The target was a Roadblock/LAMTOR2 domain-containing protein from Pseudomonadota.

Target sequence: MAGRVRSILRNLQASSAHIEACAVVTLDGLLIASVMSDEVNADRFAAMCASLLTLASRAAQEIARGDLRQIILDGSEGQMLLTHAGGCGVLAVAGRPTAQLGKLILDARSTARELAELEG

Starting nanobody (VHH) sequence, numbered sequentially along the chain: EVQLQASGGGLVQPGGSLRLSCAASGITSSIQSMSWYRQAPGKQREVVATIFPKFPPVYQDSVEGRFTISRDMAKNTVYLQMNSLKPEDTAVYFCNARIFRNPFQAYWGQGTQVTVSS

This is the structural model for those sequences.
Amino acid sequence: MAGRVRSILRNLQASSAHIEACAVVTLDGLLIASVMSDEVNADRFAAMCASLLTLASRAAQEIARGDLRQIILDGSEGQMLLTHAGGCGVLAVAGRPTAQLGKLILDARSTARELAELEG
Amino acid sequence: EVQLQASGGGLVQPGGSLRLSCAASGITSSIQSMSWYRQAPGKQREVVATIFPKFPPVYQDSVEGRFTISRDMAKNTVYLQMNSLKPEDTAVYFCNARIFRNPFQAYWGQGTQVTVSS
């Protein structure tokens, strides 16, 4: 299963020049697969994603925004999306500085749908 | 209301084994995942293993090969078989569950103490 997830991620990065990195992590912060620089500690990244999602979900409920659907991180060097990817986890997609947010969202949504089909 | 209770902890020597159990009740919709966490004194709680209905289990690197998570679907119970225990595994062990209705919200149970020492 991790190998099939990694293949999907490699295809996403290969087909989209504006995507710098991507990962699938569990909601509890365990890494399933990633395509990212060796400089990045993927396990620590996975744990950080889970912490962000937990806090964001609580914040959304606090101000009556309902169930959390996604997080968009808008940084000076590009954007990253965290979105639900089937029943096993979360898809993280980091765009290069030149990436358009709309394109990142569409690519992430398409990839999340492909991942959900693996879950059965 | 969803309720979880972990049990099976104890004192064991290094190299020993323990099996933890976590029974869930009050579950009214499909389970997305069940996980084991642990918290050592003075440390933040960390995830150890997660099991899914149809996906292979996922483990923290430090326990992979030593710990095995499993479940009994009929009993809504998850187990953690812990082999080759080390002093570093000493912690209170907790379980959680996530349901598909709101998977970003976890339900937590009370913990069980595991102590690994000579």
């Amino acid at each position: 299963m991790a190998g099939r997830v990694r293949s999907i991620l490699r295809n996403l990065q290969a087909s989209s020049a504006h995507i710098e990195a991507c990962a699938v992590v569990t909601l509890d912060g365990l890494l399933i697969a990633s395509v990212m620089s060796d400089e990045v500690n993927a396990d620590r990244f996975a744990a950080m994603c889970a912490s962000l999602l937990t806090l964001a979900s609580r914040a959304a409920q606090e101000i009556a925004r309902g169930d959390l659907r996604q997080i968009i991180l808008d940084g000076s060097e590009g954007q990253m999306l965290l979105t639900h990817a089937g029943g096993c986890g979360v898809l993280a997609v980091a765009g290069r500085p030149t990436a358009q947010l709309g394109k990142l969202i569409l690519d992430a949504r398409s990839t999340a749908r492909e991942l959900a089909e693996l879950e059965g | 209301e969803v309720q979880l209770q972990a049990s099976g902890g104890g004192l064991v020597q290094p190299g020993g084994s323990l099996r933890l159990s976590c029974a869930a009740s009050g579950i009214t919709s499909s389970i997305q995942s069940m996980s084991w966490y642990r918290q050592a004194p003075g440390k933040q709680r960390e995830v150890v293993a997660t099991i899914f209905p149809k996906f292979p289990p996922v483990y923290q690197d430090s326990v992979e090969g030593r710990f095995t998570i499993s479940r009994d679907m009929a009993k809504n119970t998850v187990y953690l078989q812990m082999n080759s225990l080390k002093p570093e595994d000493t912690a209170v062990y907790f379980c959680n569950a996530r349901i598909f209705r709101n998977p970003f919200q976890a339900y937590w149970g009370q913990g069980t103490q595991v102590t690994v020492s000579s």

All structures and binding outcomes described here were predicted by computation, and none was measured.

Round 1 introduced Phe55Leu/Tyr59Pro/Asn96Asp/Asn102Asp into the nanobody, a combination expected to hurt binding severely. In the starting design, Phe55 in CDR2 lay against target Met1 and Cys88, while Asn96 and Asn102 in CDR3 hydrogen-bonded to target Asp28 and Asp67, respectively. The variant could not be placed reliably on the target. Repulsion between the new aspartates and those of the target was a plausible cause, and the starting design remained the current lead.

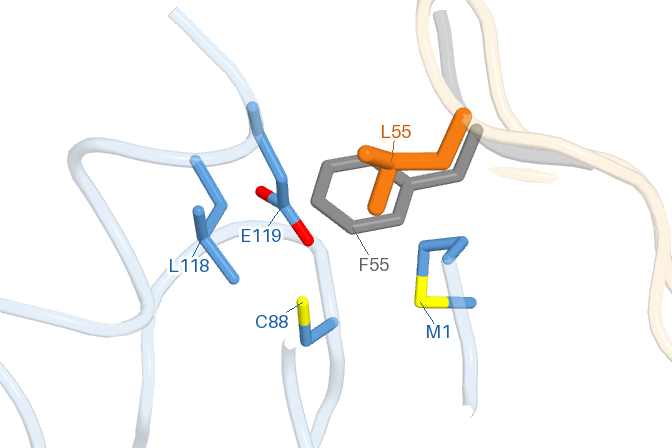
Phe55Leu beside target Met1, Cys88 and Glu119, with the old side chain in gray, the new one in orange and target residues in blue. Here and below, any dashes link polar atoms that lie close in one sampled model; only those that persist from model to model count as bonds in the text.

In round 2, Phe55Pro/Arg98Thr/Phe100Trp/Asn102Val was also expected to hurt greatly. Binder Arg98 in CDR3 had formed a salt bridge with target Asp28 and rested on Leu27, and binder Phe100 had covered target Gly87. Threonine has neither the charge nor the reach of arginine, but with no dependable model of the complex, its effect could not be separated from the others.

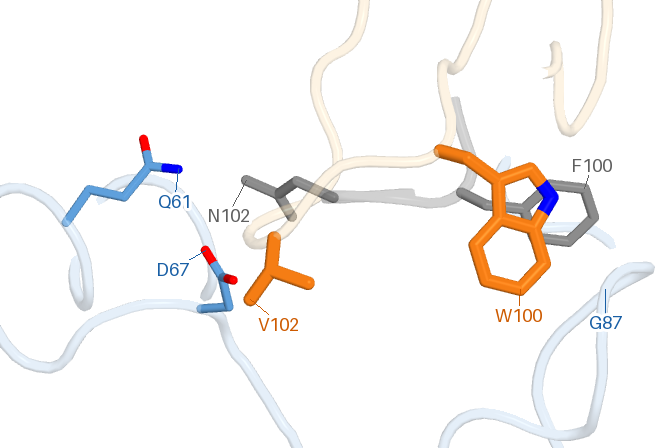
Phe100Trp/Asn102Val overlaid on the earlier pose, near target Gln61, Asp67 and Gly87.

Round 3 tested Phe104Leu/Gln105Asp in CDR3, which was expected to help and became the current lead. Binder Phe104 had contacted target Leu27, Leu53, Leu68 and His84. The smaller leucine settled against Leu27, Ser57 and Leu68, and binder Pro103 shifted from target His84 to Leu27. Binder Gln105 had only grazed target Ser57 and Gln61, and the aspartate found no consistent partner. Leucine may have fitted this largely hydrophobic patch more easily, although neither mutation was tested alone.

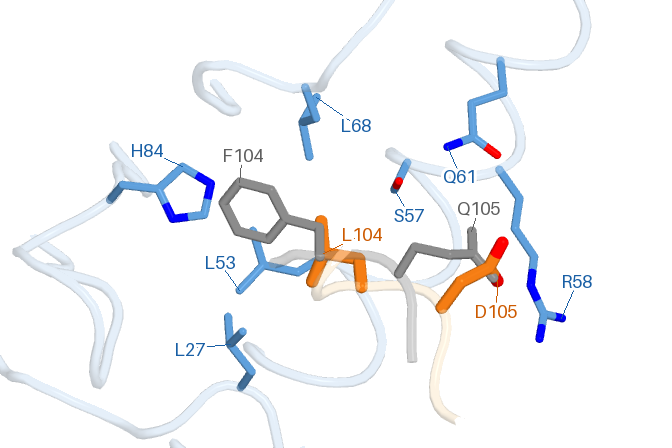
Phe104Leu/Gln105Asp with target Leu27, Leu53, Ser57, Gln61, Leu68 and His84.

Gln32Glu/Pro56Val/Val58Thr/Asn102Gln, in round 4, was expected to hurt badly and gave no trustworthy binding mode. Gln32 in CDR1 had hydrogen-bonded to the backbone of target Gly87. In CDR2, Pro56 had touched target Met1, and Val58 had lain on target Thr26 and Leu30. Glutamate lacks the amide donor of glutamine, and threonine adds polarity to a nonpolar contact, so either could have contributed.

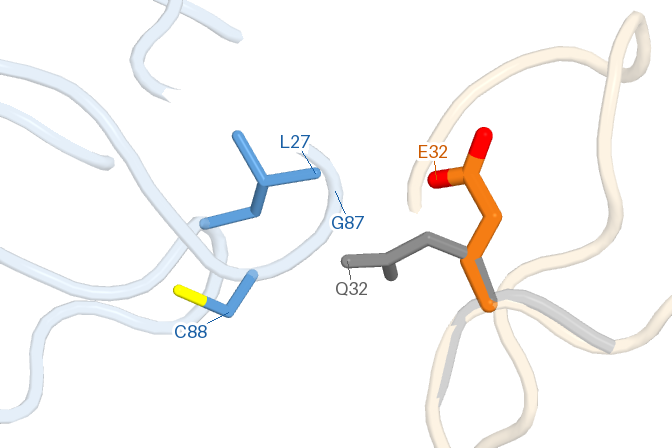
Gln32Glu superimposed on the earlier pose, with target Leu27, Gly87 and Cys88.

Round 5 paired Ser35His/Arg98Ala, and binding was expected to suffer heavily. Both original residues had engaged target Asp28, Ser35 through a hydrogen bond from CDR1 and Arg98 through its salt bridge. No reliable complex emerged, which suggested that this carboxylate needed at least one of these partners.

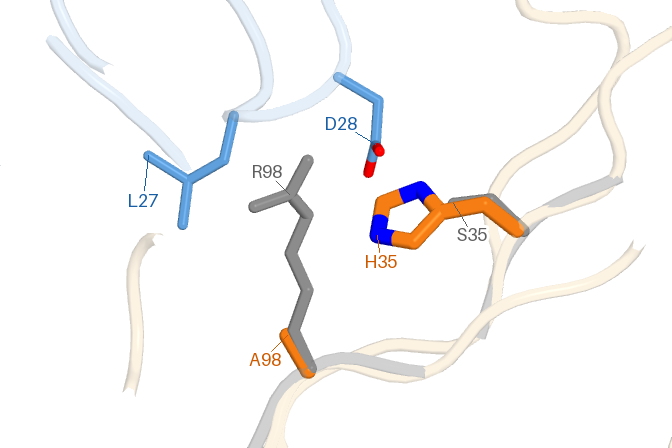
Ser35His/Arg98Ala laid over the earlier pose, beside target Leu27 and Asp28.

The round 6 mutations, Ser35Trp/Asn102Phe, were likewise expected to hurt severely. Binder Asn102 only brushed target Gln61 in the current lead, whereas binder Ser35 bonded directly to target Asp28. A bulky indole in place of that small hydroxyl seemed the likelier problem, but the variant's position was too uncertain to confirm this.

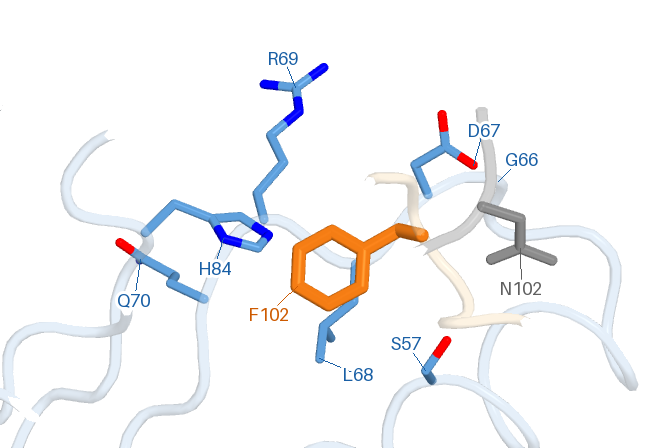
Asn102Phe overlaid on the earlier pose, near target Ser57, Asp67, Leu68 and His84.

Round 7 combined Ser33Arg/Val58Thr/Arg98Phe/Leu104Phe and was expected to hurt by a wide margin. It removed the charge that paired with target Asp28 and undid the leucine substitution facing target Leu27, Ser57 and Leu68. Binder Ser33 had sat on the fringe of Asp28, but an arginine there did not rescue the set, for which no credible pose was found.

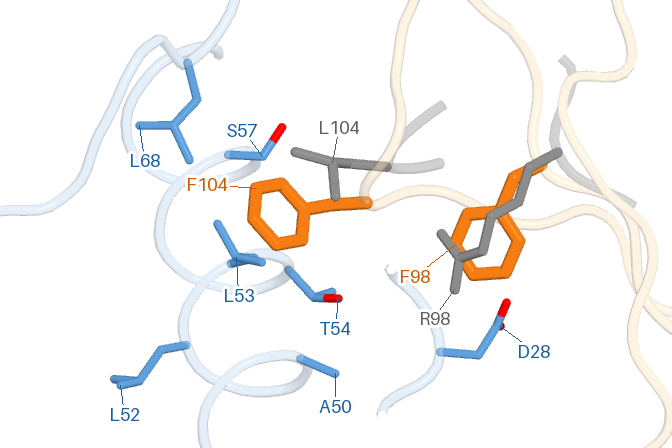
Arg98Phe/Leu104Phe placed on the earlier pose, with target Asp28, Leu53, Ser57 and Leu68.

In round 8, Phe52Met/Tyr59Gln in CDR2 was expected to hurt, though less drastically. Methionine kept the contacts of the phenylalanine with target Thr26 and Cys88, and binder position 59 stayed marginal to target Leu30. Elsewhere, binder Lys54 gained a backbone hydrogen bond to target Gly120, while binder Phe55 lost contact with target Ile32. These exchanges did not clearly explain the result, although a rigid ring at position 52 may have supported the loop better.

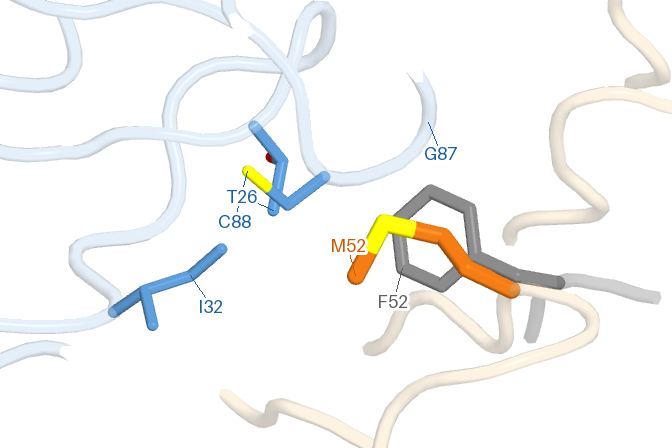
Phe52Met among target Thr26, Ile32, Gly87 and Cys88.

Ser35Gly/Phe55Leu/Pro103Tyr/Asp105Asn followed in round 9 and was expected to hurt greatly. Glycine removed the hydroxyl that had bonded to target Asp28. Leucine replaced a ring nestled among target Met1, Val5, Ile32 and Cys88, and tyrosine replaced the proline on target Leu27. With several parts of the interface altered and no convincing pose, no single cause stood out.

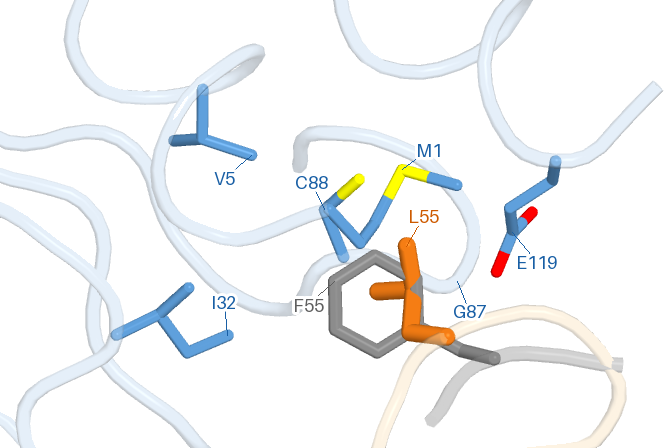
Phe55Leu with target Met1, Val5, Ile32 and Cys88.

Round 10 tried Phe52Tyr/Phe55Tyr/Asn96Asp/Phe100Leu, another set expected to hurt badly. The tyrosines added hydroxyls to rings that had faced the mostly nonpolar surface around target Cys88. Asn96Asp again put an acid where the binder had hydrogen-bonded to target Asp28. Burial of polar groups and charge repulsion were both possible explanations, but the bound arrangement could not be established.

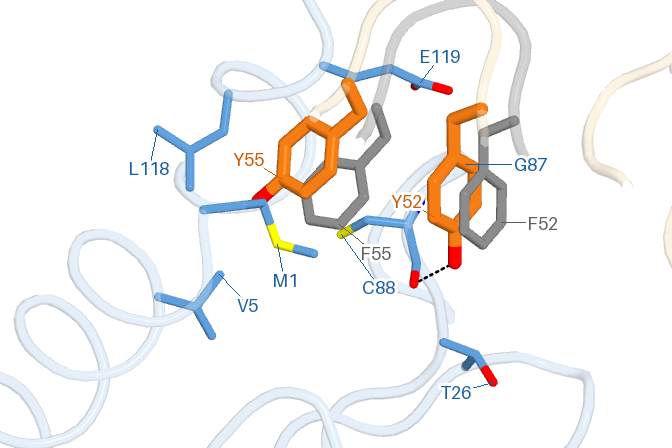
Phe52Tyr/Phe55Tyr near target Met1, Val5, Thr26 and Cys88.

In round 11, the adjacent mutations Phe55Thr/Pro56Gln were expected to hurt severely. Binder Thr55 retained target Met1 but no longer reached Val5, Ile32 or Cys88. Binder Gln56 gave up the proline's contact with Met1, and binder Pro103 came away from target Leu27. Polar side chains at the tip of CDR2 appeared to leave this hydrophobic surface poorly covered.

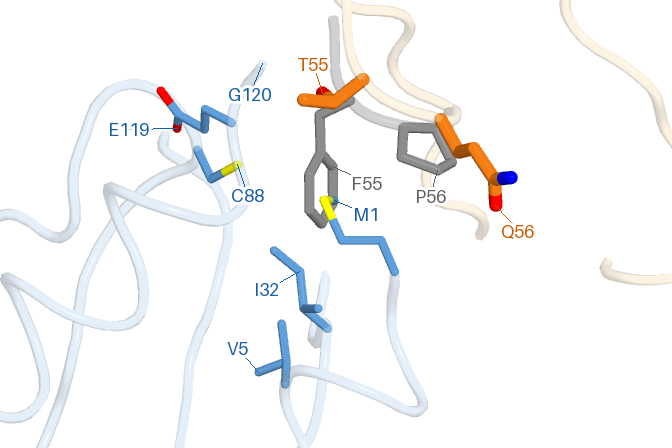
Phe55Thr/Pro56Gln beside target Met1, Val5, Ile32 and Cys88.

Round 12 introduced Ser35Asn/Pro103Phe/Leu104Ile/Asp105His, and the expected harm to binding was large. The mutations changed the serine bonded to target Asp28 together with the CDR3 segment lying on target Leu27, Ser57 and Leu68. Asparagine can still donate a hydrogen bond and isoleucine is still hydrophobic, so shape or the loss of proline's rigidity may have mattered. No reliable structure was available to decide.

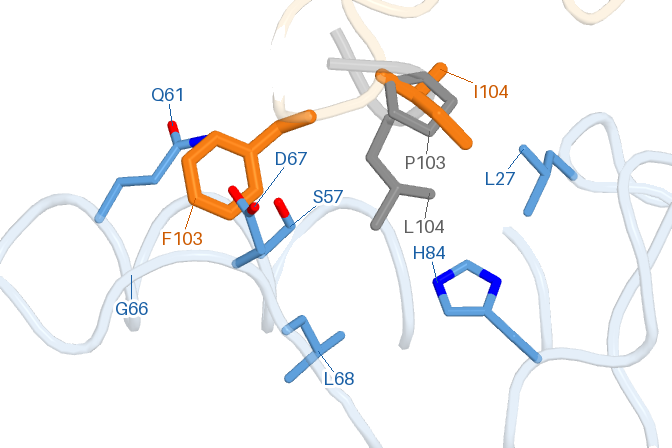
Pro103Phe/Leu104Ile superimposed on the earlier pose, with target Leu27, Ser57, Leu68 and His84.

Thr50Gly/Leu104Ser, in round 13, was expected to hurt. Binder Ser104 only skimmed target Leu27 and Ser57 and lost Leu68, while position 50 in CDR2 remained peripheral. Some contacts formed elsewhere, including binder Phe52 with target Leu30, but others disappeared, among them the hydrogen bond from binder Gln32 to target Gly87. The loss of hydrophobic bulk at position 104 was a reasonable explanation, although glycine could also have loosened CDR2.

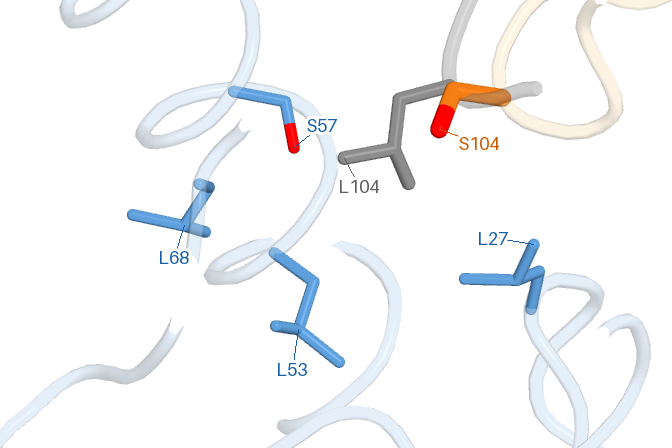
Leu104Ser with target Leu27, Leu53, Ser57 and Leu68.

Round 14 tested Ser35His/Phe55Asp/Arg98Trp/Asn102Ser, which was expected to hurt heavily and left the binding mode unresolved. As in round 5, the serine and arginine that held target Asp28 were both replaced. In addition, binder position 55 now offered a negative charge to a hydrophobic patch bordered by target Glu119, probably a further penalty.

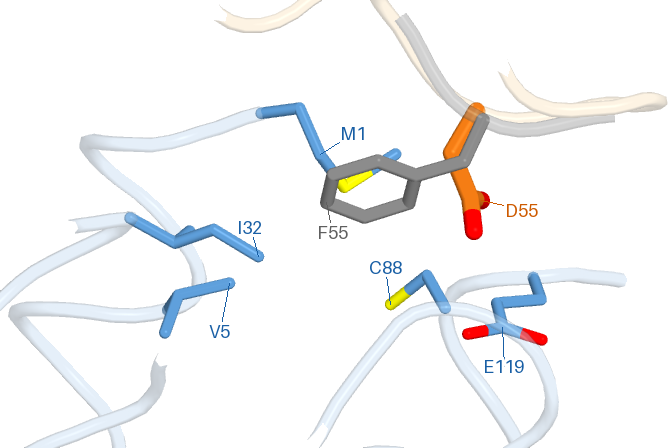
Phe55Asp laid over the earlier pose, near target Met1, Ile32, Cys88 and Glu119.

In round 15, Lys54His/Phe55Ile was expected to hurt greatly. Binder position 54 stayed at the edge of target Glu119. Binder Ile55 contacted target Met1, Cys88 and Glu119 but lost Val5 and Ile32, and a new salt bridge from binder Asp105 to target Arg58 did not compensate. The contacts alone did not account for so large an effect. Branching close to the backbone may have suited the loop poorly, or the lysine's charge may have been useful.

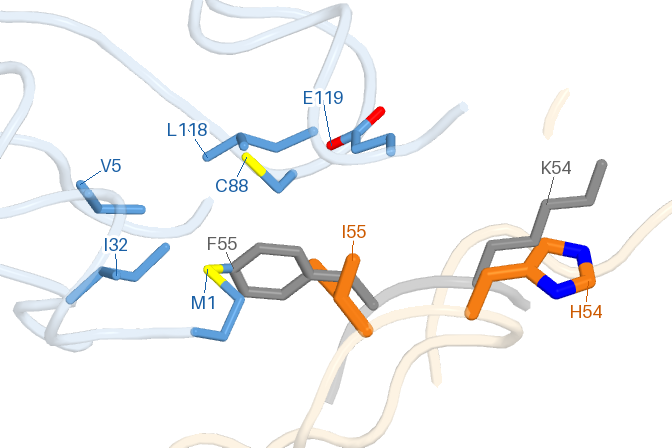
Lys54His/Phe55Ile among target Met1, Val5, Ile32, Cys88 and Glu119.

Gln32Phe/Val58Ile, in round 16, was expected to make little difference and was not carried forward. Binder Phe32 gave up the hydrogen bond to target Gly87 but spread across Leu27, Gly87 and Cys88. Binder Ile58 kept target Leu30 and exchanged Thr26 for Ile32. New nonpolar contact may have roughly balanced what was lost.

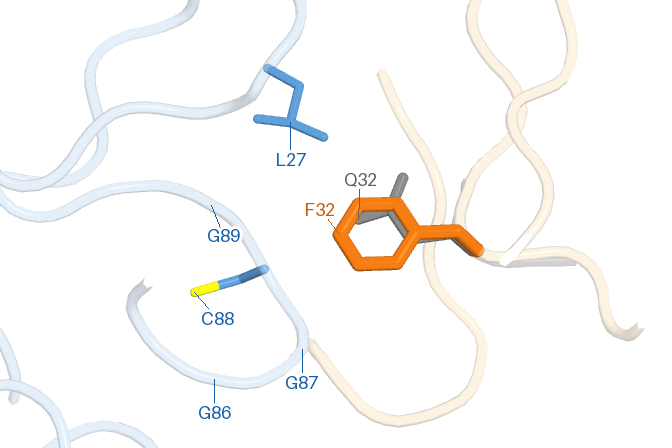
Gln32Phe beside target Leu27, Gly87 and Cys88.

Round 17 introduced Ser33Asp/Asn102Arg, a pair expected to hurt severely. The original binder residues had made only glancing contacts, Ser33 with target Asp28 and Asn102 with target Gln61, yet the variant could not be positioned with confidence. A new carboxylate next to Asp28 may have been repelled, although an effect of the long arginine on CDR3 could not be excluded.

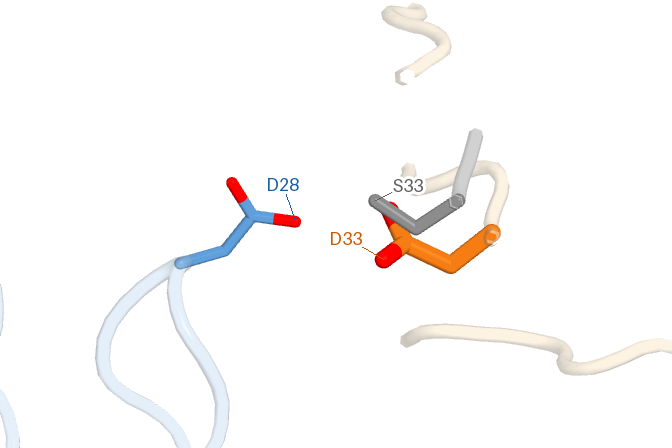
Ser33Asp next to target Asp28.

In round 18, Ile99Leu/Phe100Gly was expected to help, and both mutations joined Phe104Leu/Gln105Asp in the current lead. Binder position 99 had no lasting target contact before or after. Binder Phe100 had by then only grazed target Gly87, and the glycine lightly touched Leu27 and Gly87. The larger changes occurred nearby: binder Arg101 came to lie on target His84 and Gly87, and binder Arg98 drew against target Asp28. Meanwhile, binder Asn96 lost its hydrogen bond to Asp28 and binder Pro103 left target Leu27. Removing an underused ring may have let CDR3 settle more favorably.

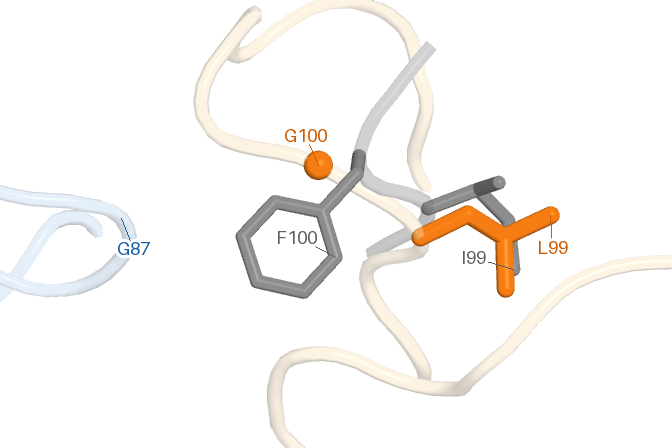
Ile99Leu/Phe100Gly near target Gly87.

Round 19 combined Thr50Ser/Phe55Met/Tyr59Asn/Gly100Ser, which was expected to help and became the current lead. Binder Phe55 had contacted target Met1 and Ile32 in the preceding lead, whereas methionine lay along Cys88 and Glu119. The other binder positions stayed peripheral, with Ser50 near target Asp28 and Leu30, Asn59 near Leu30 and Ser100 near Leu27. A flexible, unbranched hydrophobic side chain may have suited position 55, but the gain could not be assigned to one mutation.

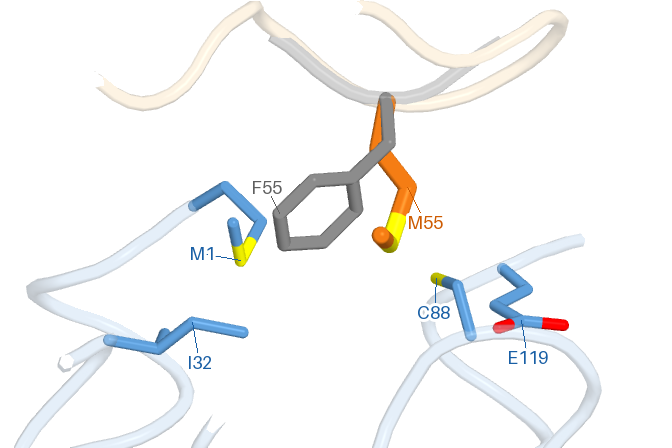
Phe55Met with target Met1, Ile32, Cys88 and Glu119.

The round 19 design was the best overall, with predicted binding far better than that of the starting nanobody. It carried Thr50Ser/Phe55Met/Tyr59Asn/Ile99Leu/Phe100Ser/Phe104Leu/Gln105Asp, and its interface was modelled with confidence.

Final sequence: EVQLQASGGGLVQPGGSLRLSCAASGITSSIQSMSWYRQAPGKQREVVASIFPKMPPVNQDSVEGRFTISRDMAKNTVYLQMNSLKPEDTAVYFCNARLSRNPLDAYWGQGTQVTVSS

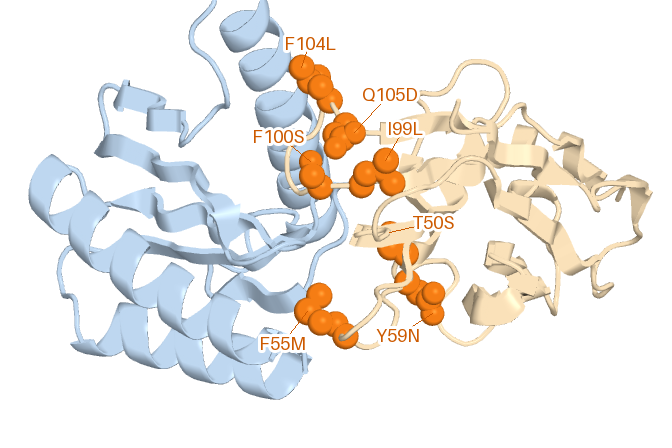
The whole final complex, with the target in pale blue, the binder in pale orange and side chains that differ from the start as orange spheres.

Taken together, the predictions favored a binder that surrounded target Asp28 with hydrogen-bond donors and a positive charge. Binder Ser35 and framework Tyr37 supplied hydroxyls, and Arg98 supplied the salt bridge. Every variant that replaced Ser35 or Arg98, or put aspartate at binder position 33 or 96, was expected to hurt severely, although each carried other mutations too.

Around this polar center, the models favored nonpolar cover: binder Val47 and Val58 on target Leu30, binder Phe52 on target Thr26 and Cys88, and binder Pro56 on target Met1. The leads had phenylalanine or methionine at position 55, while sets with leucine, isoleucine, proline, tyrosine, threonine or aspartate there fared poorly, so hydrophobicity alone was no guarantee. Binder Gln32 hydrogen-bonded to the backbone of target Gly87, though phenylalanine was tolerated there alongside Val58Ile.

In CDR3, the favored arrangement had a small residue at position 100, Arg101 against target His84 and Gly87, and Pro103 and Leu104 along the target helix. In the final model, the proline met target Leu53, Thr54 and Ser57, and the leucine met Ser57, Arg58 and Gln61. Sets that replaced binder Asn102 or Pro103 always fared badly, though neither position was tested alone. The predictions argued chiefly against adding acids near target Asp28, removing that residue's serine and arginine partners, and placing polar side chains at binder positions 55, 56 and 104.